Substitutions in a minibinder against Rpo11

The target was DNA-directed RNA polymerase subunit Rpo11 from Thermoplasmata.

Target sequence: MQITVVNENEDTVRLSLKDVNTTVIEAIIDGLNKDANVVYARYIVDHPDLTDPMLEIKMAKGSYKDALLKASKAFEEYFKSVQTA

Starting minibinder: GNVFEFDFPSPKEALQFFRNLILALGGPDPKGADKYSDKEIENEIRSRFREVTGEKDVEVEFDQKAGSIRITSDSEAVERIITLAALLQALQ

Every structure and outcome here reflects a computed prediction of the interface, and none was measured in a lab.

Round 1 tried L23S/E79Y. Binder L23, on helix 1, grazed target L69, while E79, on helix 3, hydrogen-bonded to target N21 and lay against V24. Predicted binding was weaker. The tyrosine reached target M1 and bonded to the N21 backbone, but hydrogen bonds to target S72 and Q83 disappeared. Either substitution may have shifted the binder's seating.

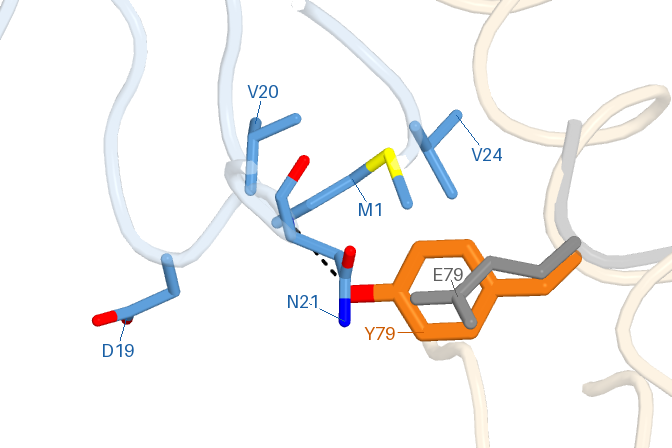
E79Y near target M1, N21 and V24, with the old side chain gray, the new one orange and target residues blue. Dashes in these pictures mark polar contacts in a single prediction; some don't hold up in repeat predictions, and the text doesn't count them.

Round 2 paired F6M/L23W. Binder F6, on strand 1, rested on target M1, and L23 skimmed target L69. The modelled interaction got much weaker. M6 kept its partner and the tryptophan pressed on target L69, but binder F4 left target M1 and binder T83 left target I28. The bulky ring may have displaced the binder, though it was not tested alone.

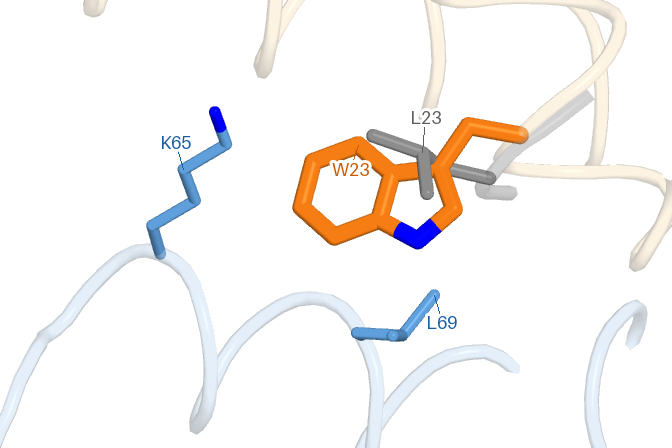
L23W beside target K65 and L69.

Round 3 made G54V, at a loop glycine that brushed target Q83. Predicted binding stayed about level. Valine made equally little contact, and the backbone hydrogen bonds to target S72 and Q83 vanished, suggesting that their loss alone did not explain round 1.

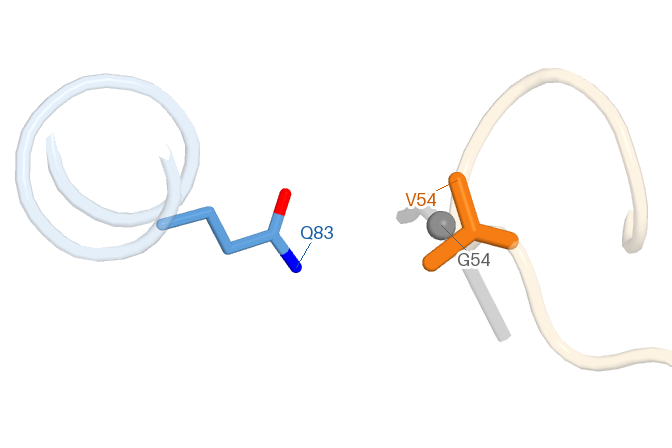
G54V beside target Q83.

Round 4 tested L23F/L91F. Binder L23 lay at the edge of target L69, and L91, ending helix 3, nestled among target V13, L15 and Y64. The pair was computed to be strongly unfavorable. F23 added target K65 and F91 added target V5, yet binder L87 lost target I28. Larger rings may have kept the helix from settling.

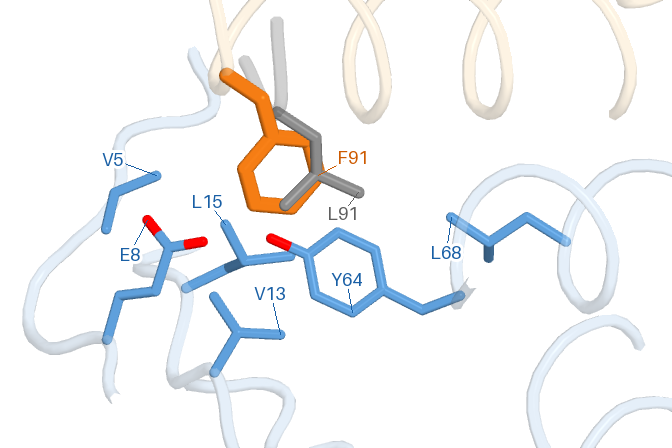
L91F among target V5, V13, L15 and Y64.

In round 5, E5L/L84A changed a strand glutamate that grazed target M1 and a helix 3 leucine lying on target L68 and S72. The modelled interaction was essentially unchanged. L5 made no lasting contact, A84 only skimmed the target, and binder L88 lost target L68 and L69. A new backbone hydrogen bond from binder L91 to target K65 perhaps compensated.

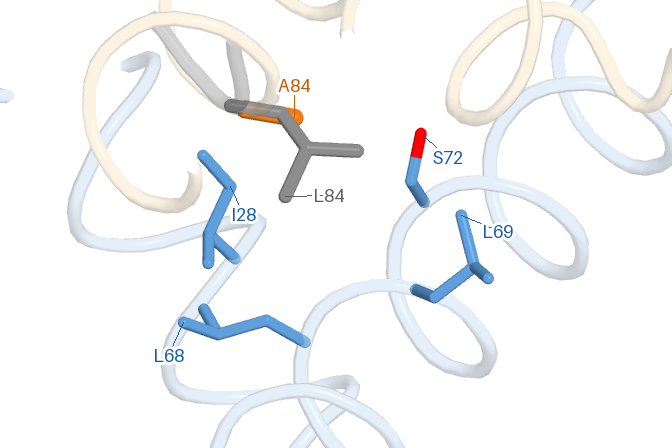
L84A with target I28, L68, L69 and S72.

Round 6 introduced F4Y/A77N, where binder F4 met target M1 and binder A77 met target F79. Predicted binding held steady. Both new residues kept those partners, so these sites appeared to tolerate polar groups. The starting sequence remained the working design.

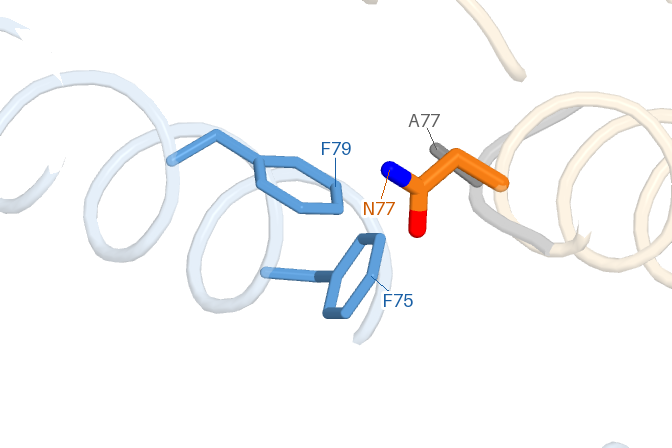
A77N near target F75 and F79.

Round 7 tried G32D/E76M. Binder G32 sat in a loop without lasting target contact, and binder E76, on helix 3, brushed target T23. Predicted binding was stronger, and both substitutions entered the working design. D32 stayed clear, while M76 lightly met target N21 and V24. An uncharged side chain may suit the valine's surroundings, but such faint contacts hardly explain the gain.

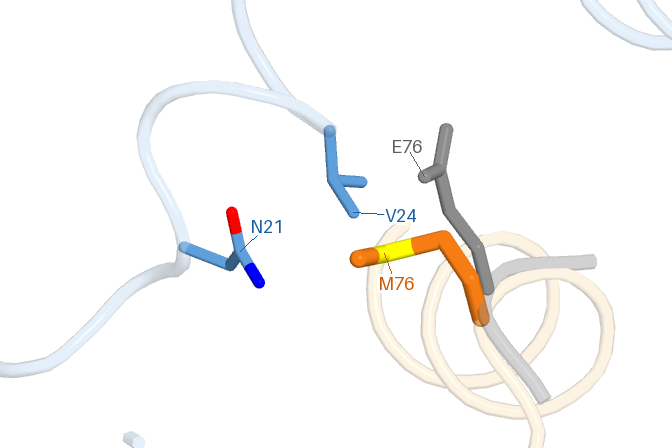
E76M near target N21 and V24.

Round 8 combined L23I/R80K/L88P. Binder L23 grazed target K65 and L69. On helix 3, R80 lay across target V24 and F75, and L88 against target K65, L68 and L69. The combination was computed to be highly unfavorable, and the binder could not be placed reliably. Proline is the likeliest culprit, since it lacks the amide hydrogen a helix needs, but its effect was not isolated.

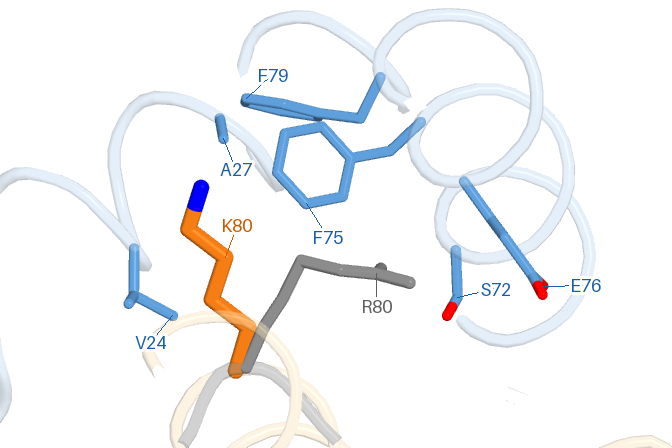
R80K laid onto the earlier design's pose, near target V24, F75 and F79.

Round 9 made L84R/L87E on helix 3. Binder L84 contacted target L68 and S72, and L87 sat among target I3, I28 and L68. Predicted binding was far weaker, with no trustworthy arrangement of the complex. Burying charges against this hydrophobic surface would probably mean stripping away their water for little return.

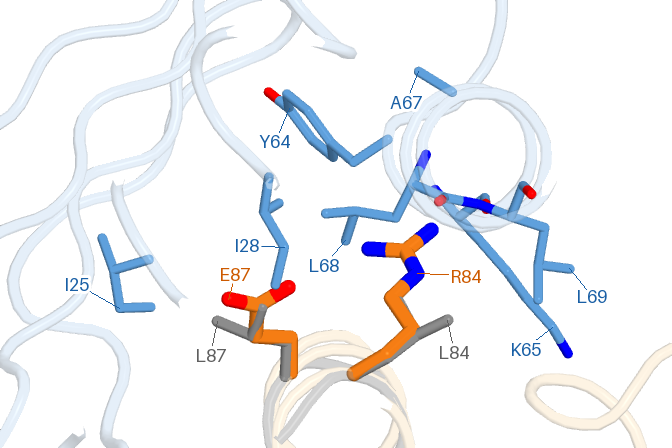
L84R/L87E laid onto the earlier design's pose, near target I28, Y64 and L68.

Round 10 tested E79D/Q92H. Binder E79 bonded to target N21 and touched V24, while the terminal Q92 brushed target K65. The modelled interaction hardly moved. The shorter aspartate kept only target V24 and the histidine had no regular partner, so the N21 hydrogen bond seemed dispensable.

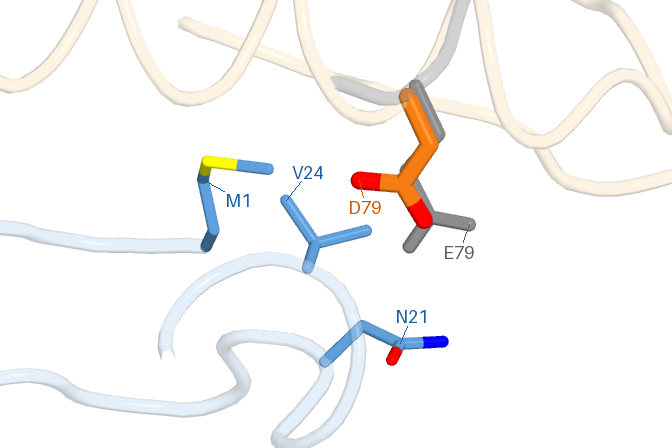
E79D with target M1, N21 and V24.

Round 11 made I81M, at a helix 3 isoleucine without persistent target contact. The modelled interaction got stronger, and M81 joined the working design. It reached target S72 and F79, probably because an unbranched, flexible chain extends farther than isoleucine. Binder R80 also gained target F79, and binder E51 formed a salt bridge with target K80.

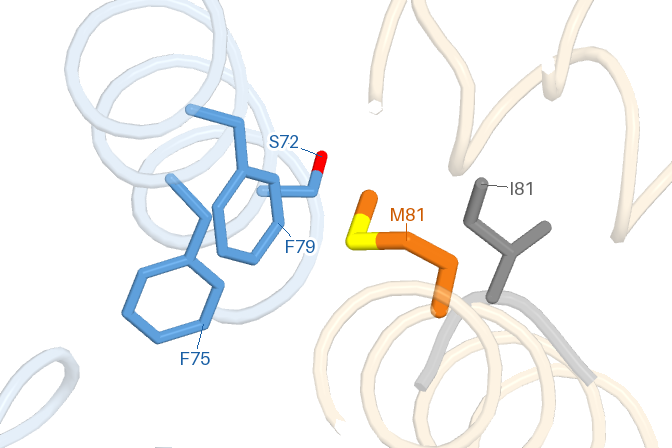
I81M beside target S72, F75 and F79.

Round 12 combined T72I/R80L/L87I. Binder T72, on strand 3, had no regular target partner. R80 lay over target V24, I28, F75 and F79, and L87 met target I3, I28, L55 and L68. The set was computed to be favorable and was carried forward. I72 stayed out of contact, L80 kept the arginine's partners, and I87 retained only target I3 and L68. Leucine plausibly covered that nonpolar patch without burying a charge, although the credit cannot be divided.

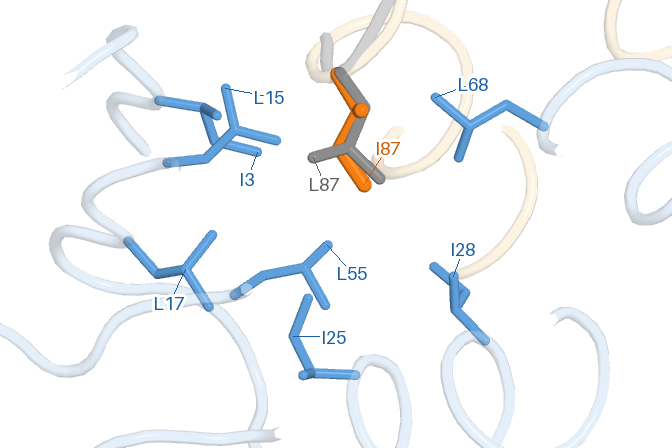
L87I among target I3, I28, L55 and L68.

Round 13 tried I87M, replacing the isoleucine that touched target I3 and L68. Predicted binding was about the same, so I87 stayed. Methionine additionally reached target L15, I28 and L55, suggesting that hydrophobic character mattered more here than filling the pocket completely.

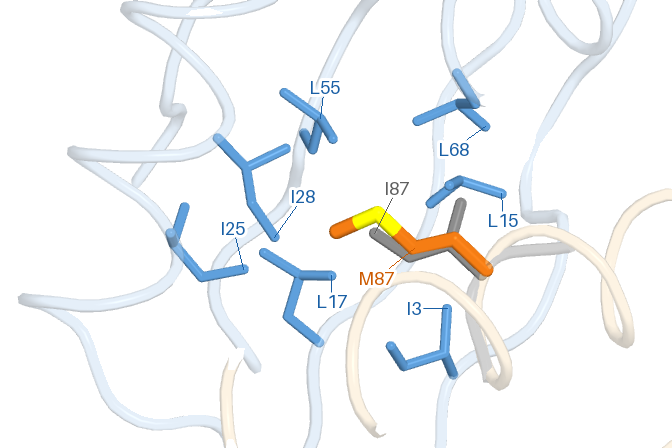
I87M among target I3, L15, I28, L55 and L68.

In round 14, R50M replaced a helix 2 arginine that skimmed target Q83. It was computed to be neutral and was not kept. Methionine made the same glancing contact, as might be expected at a peripheral site.

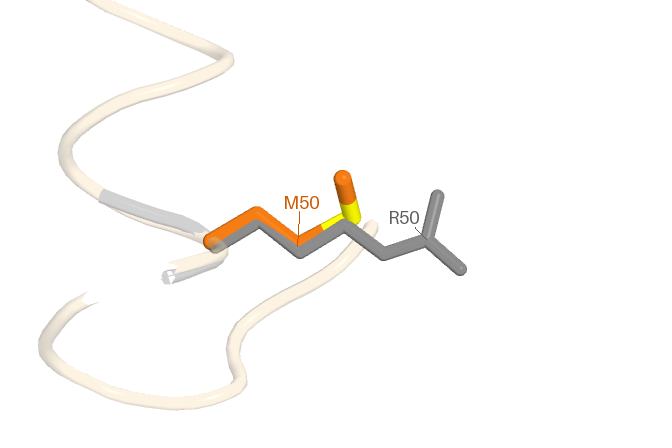
R50M, with no target residue close enough to draw.

Round 15 paired M76H/L80I. Binder M76 now rested on target V24, and L80 covered target V24, I28, F75 and F79. The modelled interaction stayed similar, leaving the working design as it was. Histidine lost contact and isoleucine kept only target V24 and F75, but binder L84 gained target F75, perhaps making up the difference.

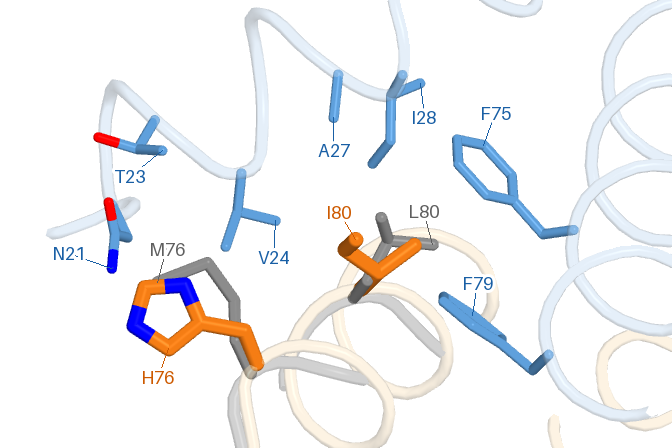
M76H/L80I near target V24, I28, F75 and F79.

Round 16 made A24M, at a helix 1 alanine that grazed target S72. Predicted binding changed little, and alanine stayed. Methionine settled on target L69 and S72 while binder L88 traded target L69 for K65, so contact may merely have been redistributed.

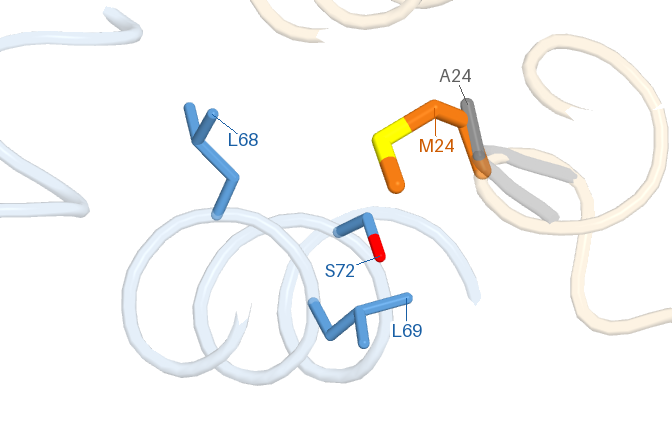
A24M beside target L68, L69 and S72.

Round 17 tested G54L/E79Q/T83A. The binder's G54 backbone bonded to target Q83, E79 bonded to target N21, and T83 sat against target V24 and I28. The modelled interaction got weaker. L54 touched target Q83 without the bond, Q79 kept only target V24, and A83 met target M1 instead of its old partners. Binder V52 also lost target F79. Since G54V and E79D had been tolerated, shrinking T83 is a plausible but unproven cause.

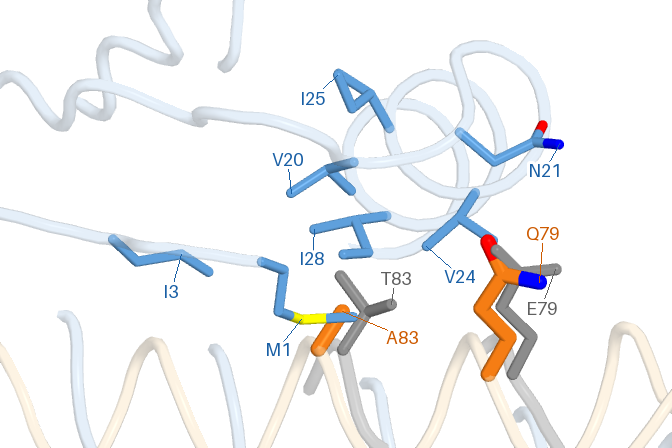
E79Q/T83A near target M1, N21, V24 and I28.

Round 18 made A66K, at a loop alanine with no lasting target contact. Predicted binding was essentially unaltered, and the substitution was dropped. Lysine found no partner either, presumably being too distant for its charge to matter.

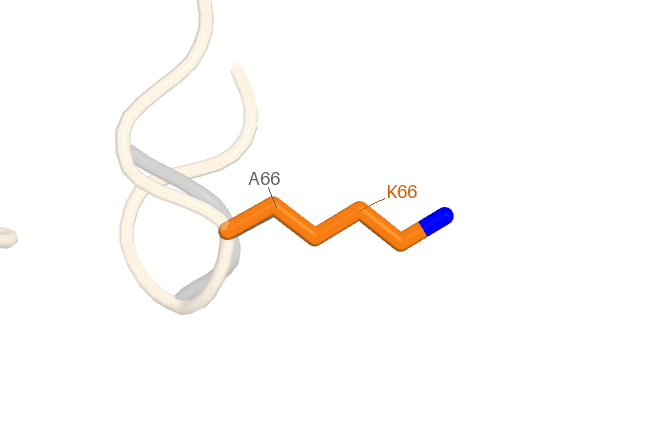
A66K, with no target residue close enough to draw.

The best design came from round 12 and carried G32D/T72I/E76M/R80L/I81M/L87I. Its predicted binding was far stronger than that of the start, and its interface was modelled with confidence.

Final sequence: GNVFEFDFPSPKEALQFFRNLILALGGPDPKDADKYSDKEIENEIRSRFREVTGEKDVEVEFDQKAGSIRIISDSMAVELMITLAAILQALQ

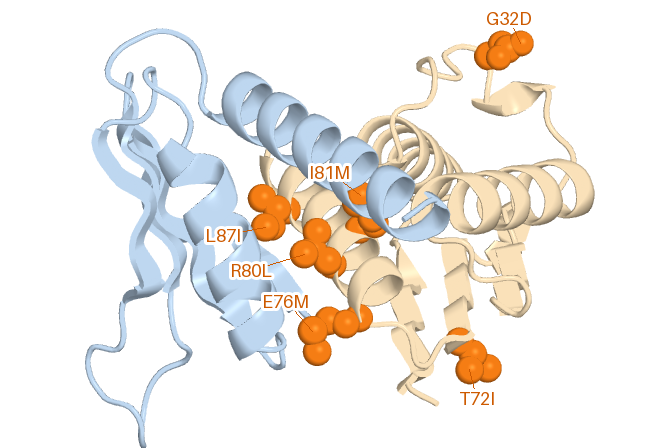
The whole final complex, with the target pale blue, the binder pale orange and side chains that differ from the start as orange spheres.

The predictions favored a binder whose helix 3 presented a face of medium-sized nonpolar side chains. Binder L80 covered target V24, I28, F75 and F79, and M81, the only gain shown in isolation, reached both phenylalanines. Binder position 87 accepted leucine, isoleucine or methionine against target I3 and L68. Binder L84, L88 and L91 extended that face toward target L69, V13 and Y64, although alanine was tolerated at 84. Around it, binder T83 met target V24 and I28, binder F4 and F6 covered target M1, and binder R48 and E51 formed salt bridges with target E76 and K80, respectively.

The predictions disfavored charges at binder positions 84 and 87, proline within helix 3, aromatic bulk at 23 and 91, and possibly alanine at 83, though each was seen only alongside other substitutions. Every variant that replaced binder L23 fared worse, making leucine the cautious choice there. Extra contact alone was often not enough, and the clearest predicted gain came from extending a flexible nonpolar side chain toward target F79.